The target is a DUF5615 family PIN-like protein from Halorutilus salinus, or possibly one domain of it: MGFVADEHVPSAVINALRSKGYNVLHAPEVYAQGDDDPELLQNCAKDGRVLLTNDRDFVRLADEKEHSGVIIYTDQKRPPREVLRAVIRIDDAYSGNLKNRTVWLGGWV

The starting binder is a nanobody, numbered sequentially along its chain: EVQLVESGGGLVQTGDSLRLSCAASGSIFNILMEAWFRQAPGKQRELVARVLSEGSIYYADFAKVRFTISRDTAKQTVYLQMSSLRPEDTAVYYCAVLDGTSQYWGQGTQVTVSS

Predicted complex (target, then binder):
């Protein structure tokens, strides 16, 4: 399961995922600055990557568009190890395929 | 220590083509992304194009038709073929490589497009 973390995801979360071998890209590193939310979701879908975001606006967008998966975690104070543990559980449960699914990370901690 | 070295820049006229190259002077393991960025005077650095380890390519809108990114993994080299150059393409062009934990940058190559 490959990821794109949007620009607001803390670097500590990205680093925790990378240290466990997940292929995680940070959106500012791989997409043009100034892309809006629909463009970000579309770009992640074209790259076959799950979007990791703390922005609830993606719930509505994910219902409207085809995508490769969206994981939403809204609690920015959540320790990176809890985020990592939840991601591992999600990955196992869906066998690495979140196509057109929106998953709330908090239900998997 | 890994260093990225860009080459192929120069002064050209509107409508010309250039091919930029970026070579690594050392081994980079677990490459996630190879990219070209550019920075015009007084402007922020902006993504031009990049290729992910699995081969997926992305172009900024201004580059989508006129530029082509490619790579030679055996040589650890990434290329940017630029066609139909315009004065607004004048910038320093940087290559970047992201491995699992670090981002490497070249020192840049100047591209100047005259009227």
């Amino acid at each position: 399961m490959g990821f794109v973390a949007d620009e607001h995801v803390p670097s500590a979360v990205i680093n925790a995922l990378r240290s466990k071998g997940y292929n995680v890209l940070h959106a500012p590193e791989v997409y043009a600055q100034g892309d809006d939310d629909p463009e970000l979701l579309q770009n992640c879908a074209k790259d076959g990557r799950v979007l990791l975001t703390n922005d609830r606006d993606f719930v509505r967008l994910a219902d409207e568009k085809e995508h490769s998966g969206v994981i939403i975690y809204t609690d920015q104070k959540r320790p990176p190890r809890e985020v990592l543990r939840a991601v591992i559980r999600i990955d196992d449960a869906y066998s690495g395929n979140l196509k057109n699914r929106t998953v709330w990370l908090g239900g998997w901690v | 220590e890994v260093q990225l070295v860009e080459s192929g820049g120069g002064l050209v006229q509107t409508g010309d083509s250039l091919r930029l190259s970026c070579a690594a002077s050392g081994s980079i393991f677990n490459i996630l992304m190879e990219a070209w960025f550019r920075q015009a005077p007084g402007k922020q650095r902006e993504l031009v194009a990049r290729v992910l380890s699995e081969g997926s390519i992305y172009y900024a809108d201004f580059a989508k038709v006129r530029f082509t990114i490619s790579r030679d993994t055996a040589k650890q080299t990434v290329y940017l073929q630029m066609s139909s150059l315009r004065p607004e393409d004048t910038a320093v062009y940087y290559c970047a490589v992201l491995d699992g934990t670090s981002q490497y940058w070249g020192q840049g190559t100047q591209v100047t497009v005259s009227s």

The site spans the target's strand residue Leu25, the helix residues Val30, Asn43 and Asp47, and the loop residues Tyr31, Ala32, Asp35 and Arg49. The nanobody meets it with CDR1, CDR2 and framework Leu47. All structures and outcomes here are computed predictions, untested by experiment.

## Round 1: Positions 56 and 58

In CDR2, Ser56 hydrogen-bonds to target Asp47. Nearby Tyr58 rests against the target's Tyr31, Ala32 and Asn43, and hydrogen-bonds to Asp35 and the Ala32 backbone. How do S56T and Y58H fare together against the starting design, the current lead?

The calculation strongly disfavors them and cannot place the binder reliably. Threonine adds a methyl group and histidine shortens the aromatic side chain, but their effects cannot be separated here.

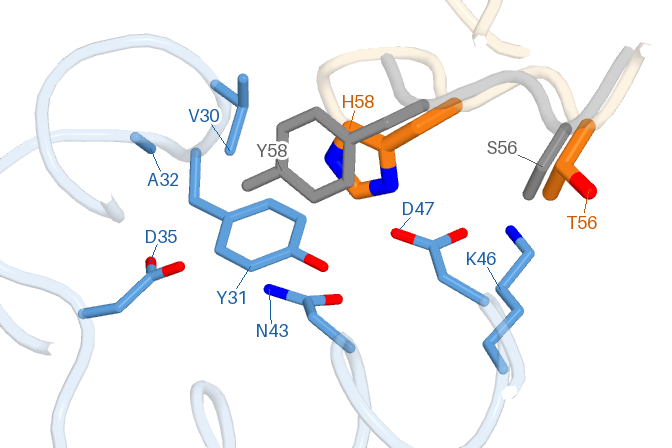
S56T and Y58H near target Tyr31, Ala32 and Asp47, with old side chains gray, new ones orange and target residues blue. Throughout, dashed lines are the polar contacts of just the one model drawn; the description keeps to bonds found in a majority of the models.

## Round 2: Position 33

Met33 in CDR1 lies against target Val30. What does M33S do?

It is heavily disfavored, and the binding position becomes uncertain. Serine is probably too short and polar to cover the hydrophobic valine.

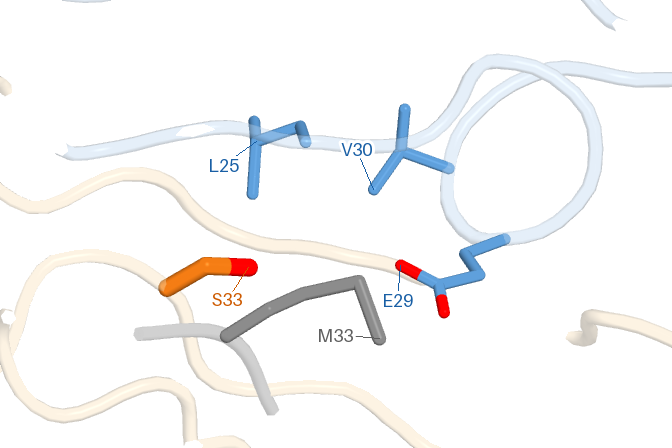
M33S beside target Leu25, Glu29 and Val30.

## Round 3: Position 54

Glu54 in CDR2 forms a salt bridge with target Arg49. How does the swap E54D compare?

The calculation disfavors it by a wide margin, giving no dependable complex. Aspartate keeps the charge but is one carbon shorter, so reach may matter here.

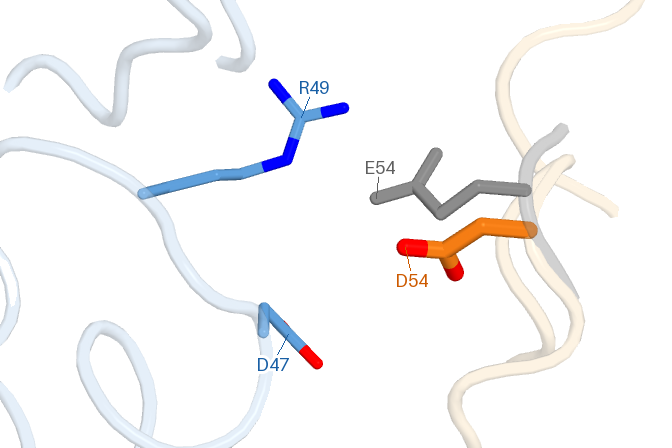
E54D with target Asp47 and Arg49.

## Round 4: Position 58

The binder's Tyr58 sits against target Tyr31 and Ala32 and bonds to Asp35. Can Y58R take over that role?

The swap is strongly disfavored, with no clear docking. Arginine could in principle pair with the aspartate, but its flexible chain is probably a poor substitute for the flat ring.

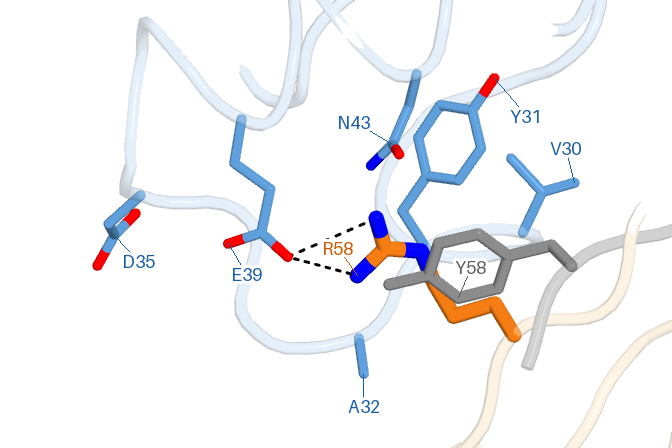
Y58R among target Tyr31, Ala32, Asp35 and Glu39.

## Round 5: Positions 32 and 58

Leu32 in CDR1 contacts target Leu25, while Tyr58 covers the target's Tyr31–Ala32 stretch. What follows from L32Y with Y58G?

This pair falls far behind in the calculation, and its placement is unresolved. Glycine removes the whole side chain at 58, a plausible cause, though the bulkier Tyr32 may contribute.

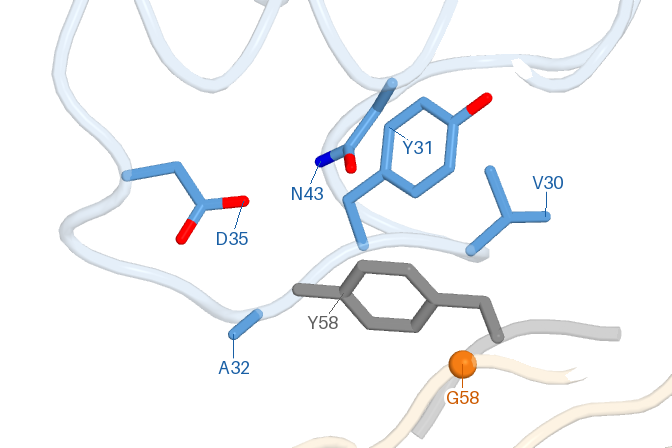
Y58G near target Tyr31, Ala32 and Asp35.

## Round 6: Positions 50 and 53

Arg50 in CDR2 forms a salt bridge with target Asp47, leans on Val30 and hydrogen-bonds to that valine's backbone. The binder's Ser53 grazes target Asn23. Do the aromatic swaps R50Y and S53F suit this surface?

The calculation disfavors them and leaves the docking in doubt. Tyrosine cannot keep the salt bridge, although the added bulk of Phe53 could also be responsible.

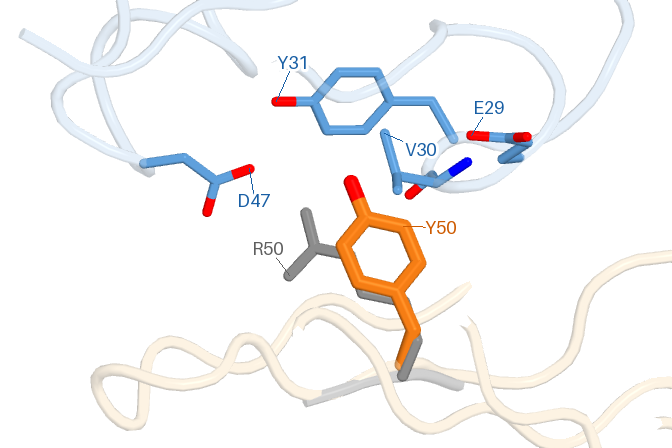
R50Y, overlaid on the earlier design's pose, near target Val30 and Asp47.

## Round 7: Position 58

What happens with Y58H alone, replacing the ring that meets target Tyr31, Ala32 and Asn43?

It is sharply disfavored, again without a reliable arrangement, so round 1's loss does not require S56T. Histidine is aromatic but may be too small and polar to fill tyrosine's place.

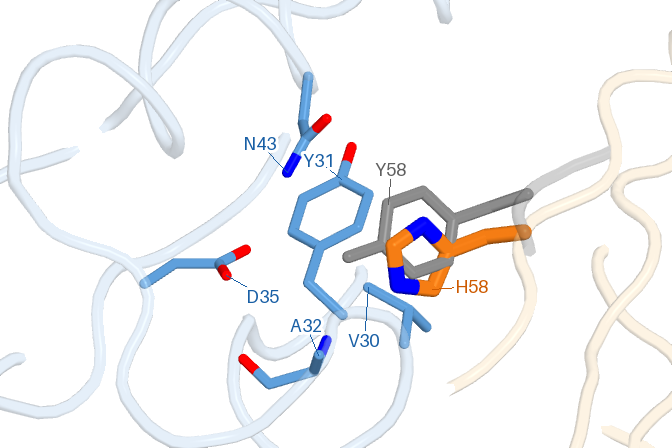
Y58H beside target Tyr31, Ala32, Asp35 and Asn43.

## Round 8: Position 58

The binder's Tyr58 hydrogen-bonds to target Asp35 and the Ala32 backbone. Is Y58Q, with its hydrogen-bonding amide, a workable replacement?

The calculation comes out strongly against it and settles on no binding mode. Polar groups alone seem insufficient without tyrosine's shape.

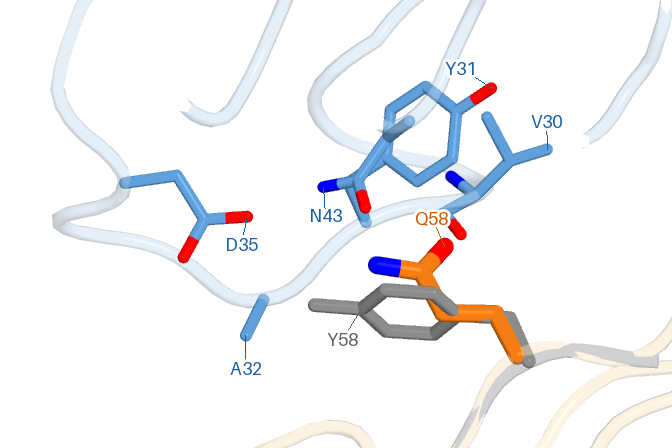
Y58Q, laid onto the earlier design's pose, near target Tyr31, Ala32 and Asp35.

## Round 9: Position 34

Glu34 in CDR1 has no consistent contact with the target. Does E34M make a difference?

It is favored by the calculation and becomes the current lead. Met34 has no lasting target contact either, but the binder's Thr101 now meets target Arg18. The contacts do not clearly explain the gain; methionine may pack better within the nanobody and shift its loops.

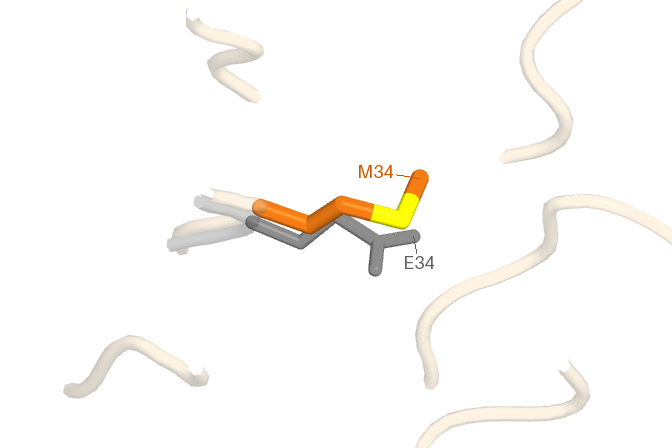
E34M, with no target residue close enough to be drawn.

## Round 10: Positions 50 and 100

The binder's Arg50 links target Val30 and Asp47, while Gly100 in CDR3 only brushes target Arg18. What comes of R50T with G100Q?

The pair is heavily disfavored relative to the current lead, with no trustworthy placement. Threonine lacks arginine's length and charge, a likely cost, but glutamine's share is unknown.

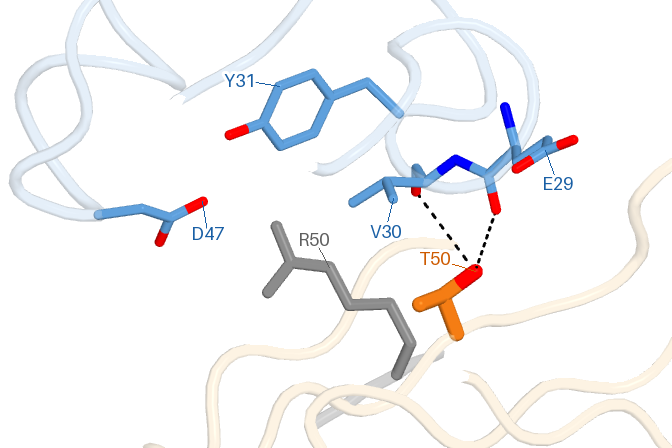
R50T near target Glu29, Val30 and Asp47.

## Round 11: Position 100

The binder's Gly100 has no side chain and only skims target Arg18. How does G100L perform?

The calculation favors it, and it joins E34M in the current lead. Leu100 settles against target Arg18, and binder Leu32 gains contact with target Asn23 and Leu25. Meanwhile, binder Leu52 leaves target Arg49 and binder Thr101 leaves Arg18. Leucine probably helps by covering the nonpolar part of the arginine side chain.

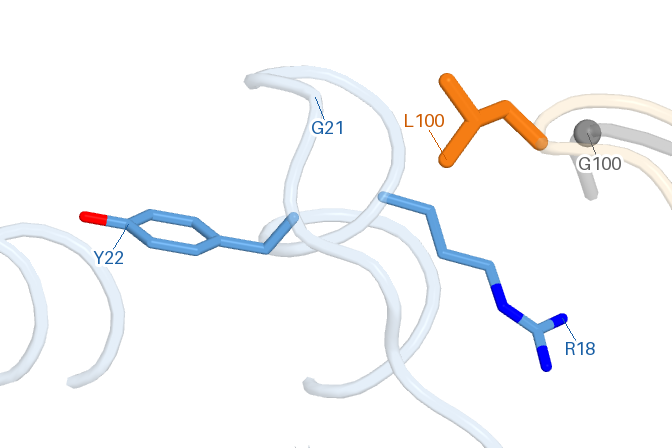
G100L beside target Arg18, Gly21 and Tyr22.

## Round 12: Positions 56 and 98

The binder's Ser56 touches and hydrogen-bonds to target Asp47. Leu98 in CDR3 sits at the fringe of target Arg18, Leu25 and Glu29. What is the effect of S56I with L98P?

They are strongly disfavored, and the complex is poorly defined. Isoleucine lacks the hydroxyl and proline restricts the backbone, so either could be the cause.

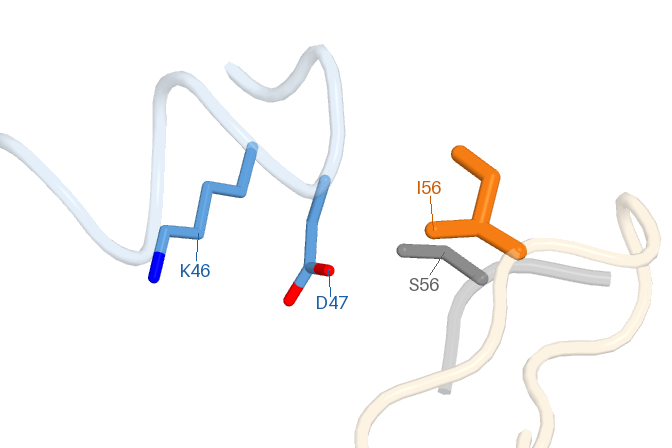
S56I next to target Lys46 and Asp47.

## Round 13: Positions 52 and 98

Leu52 in CDR2 rests on target Leu25 and Asp47, and binder Leu98 makes only glancing contact. Where do L52D and L98V leave the design?

It ends up far less favored, with its docking uncertain. Asp52 would put a negative charge beside target Asp47 and Leu25, a plausible penalty, though the swaps are not separated.

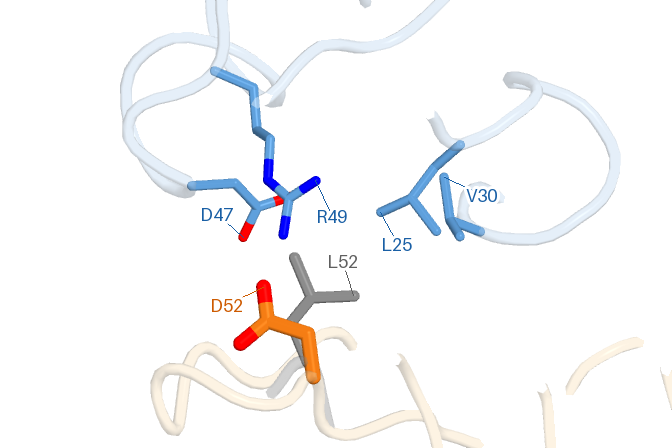
L52D, overlaid on the earlier design's pose, near target Leu25, Asp47 and Arg49.

## Round 14: Position 98

The binder's Leu98 lightly touches target Arg18, Leu25 and Glu29. What about the longer, more flexible side chain of L98M?

The calculation strongly disfavors it. Met98 does make contact with target Leu25, so the contacts leave the loss unexplained.

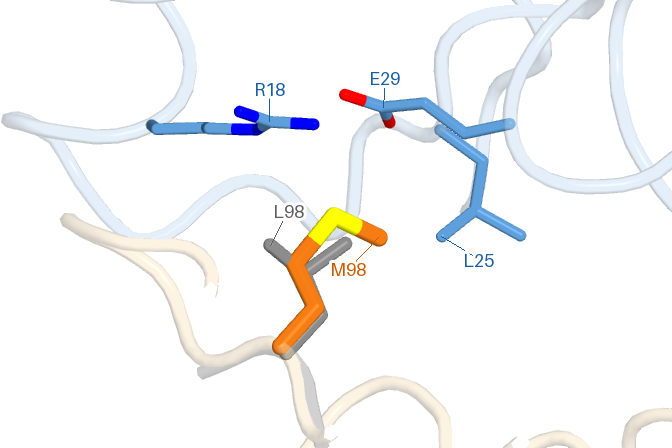
L98M with target Arg18, Leu25 and Glu29.

## Round 15: Position 50

The binder's Arg50 both lies on target Val30 and bonds to its backbone and to Asp47. Can R50M stand in?

This swap is disfavored by a large margin and yields no reliable fit. Methionine keeps much of the length, which suggests that arginine's charged, hydrogen-bonding tip matters.

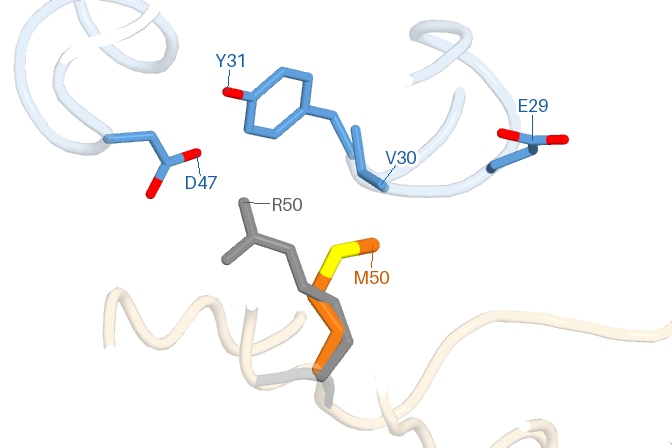
R50M, laid onto the earlier design's pose, near target Val30 and Asp47.

## Round 16: Positions 58 and 98

In the current lead, Tyr58 contacts target Tyr31, Ala32 and Asn43 and bonds to the Ala32 backbone, while Leu98 grazes target Leu25 and its neighbors. How do Y58K and L98P fare?

The calculation heavily disfavors them, leaving the binder's position unclear. Losing the ring fits earlier results, but the proline could also distort CDR3.

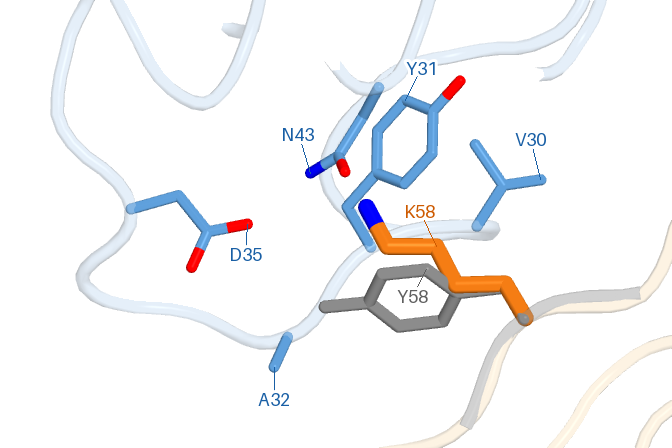
Y58K, overlaid on the earlier design's pose, near target Tyr31, Ala32 and Asn43.

## Round 17: Positions 98 and 103

In CDR3, Leu98 has only marginal contact with target Arg18, Leu25 and Glu29, and Gln103 has no persistent partner on the target. What do L98V and Q103K do together?

They are favored, and both enter the current lead. Val98 sits against target Leu25, and Lys103 forms a salt bridge with target Glu29. Binder Leu32 also reaches target Arg18, and binder Met33 reaches Leu25. The charge pair and closer packing may both help, but neither swap is tested alone.

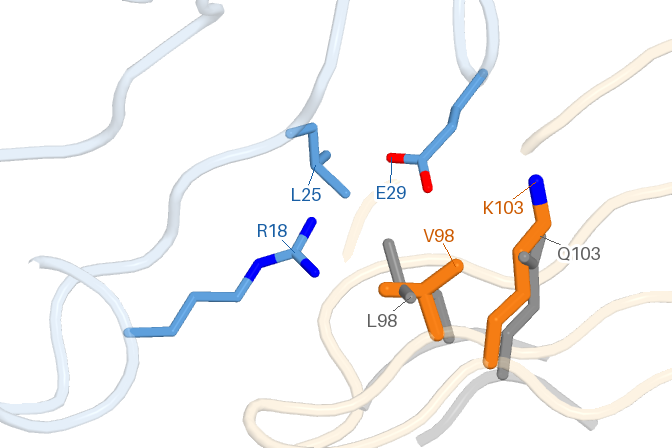
L98V and Q103K with target Arg18, Leu25 and Glu29.

## Round 18: Position 100

The binder's Leu100 now lies against target Arg18 and Gly21. Does the larger side chain of L100W suit this spot?

It is strongly disfavored by the calculation. Trp100 hydrogen-bonds to the target's Arg18 backbone and touches Gly21, and binder Tyr58 regains target Asn43. These contacts do not account for the drop, though the broad ring may fit Arg18's side chain less well than leucine does.

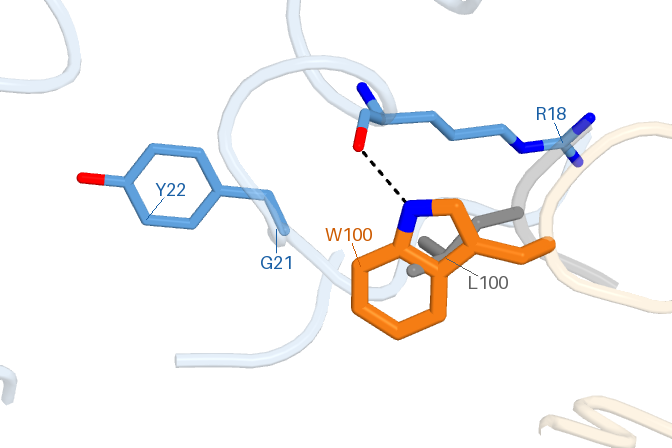
L100W beside target Arg18, Gly21 and Tyr22.

## Round 19: Position 58

The binder's Tyr58 still rests on target Tyr31 and Ala32 and bonds to the Ala32 backbone. With CDR3 remodeled, how does Y58Q fare?

As in round 8, the calculation strongly disfavors it and finds no dependable docking. The added CDR3 contacts apparently cannot make up for the tyrosine.

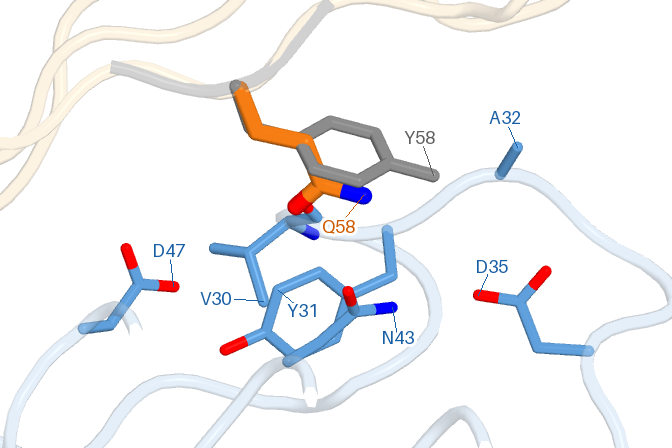
Y58Q, laid onto the earlier design's pose, near target Tyr31, Ala32 and Asp35.

## What the predictions favor

The best design comes from round 17 and carries E34M, L98V, G100L and Q103K: EVQLVESGGGLVQTGDSLRLSCAASGSIFNILMMAWFRQAPGKQRELVARVLSEGSIYYADFAKVRFTISRDTAKQTVYLQMSSLRPEDTAVYYCAVVDLTSKYWGQGTQVTVSS

The calculation favors it far above the start and models its interface with confidence.

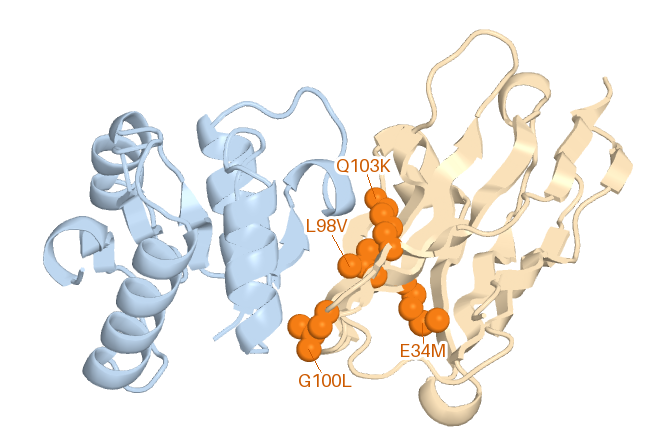
The final complex, with the target pale blue, the binder pale orange and side chains that differ from the start as orange spheres.

The predictions favor a binder that keeps its CDR2 core: Tyr58 against target Tyr31 and Ala32, Arg50 linking target Val30 and Asp47, and Glu54 reaching target Arg49. The binder's small, polar Ser56 and nonpolar Leu52 also meet Asp47, though both are changed only in paired swaps.

The target's Leu25 and Val30 appear to want hydrophobic cover, supplied by binder Leu32, Met33, Leu47 and Val98. At position 100, leucine suits target Arg18 and Gly21 better than glycine or tryptophan. Lys103 facing target Glu29 is favored in combination with Val98, and methionine is preferred to glutamate at 34, away from the interface.

The predictions argue against replacing Tyr58, removing the charge at 50, shortening Met33 or Glu54, and putting methionine at 98 or tryptophan at 100. Proline at 98 and aspartate at 52 are also suspect, on the weaker evidence of paired swaps.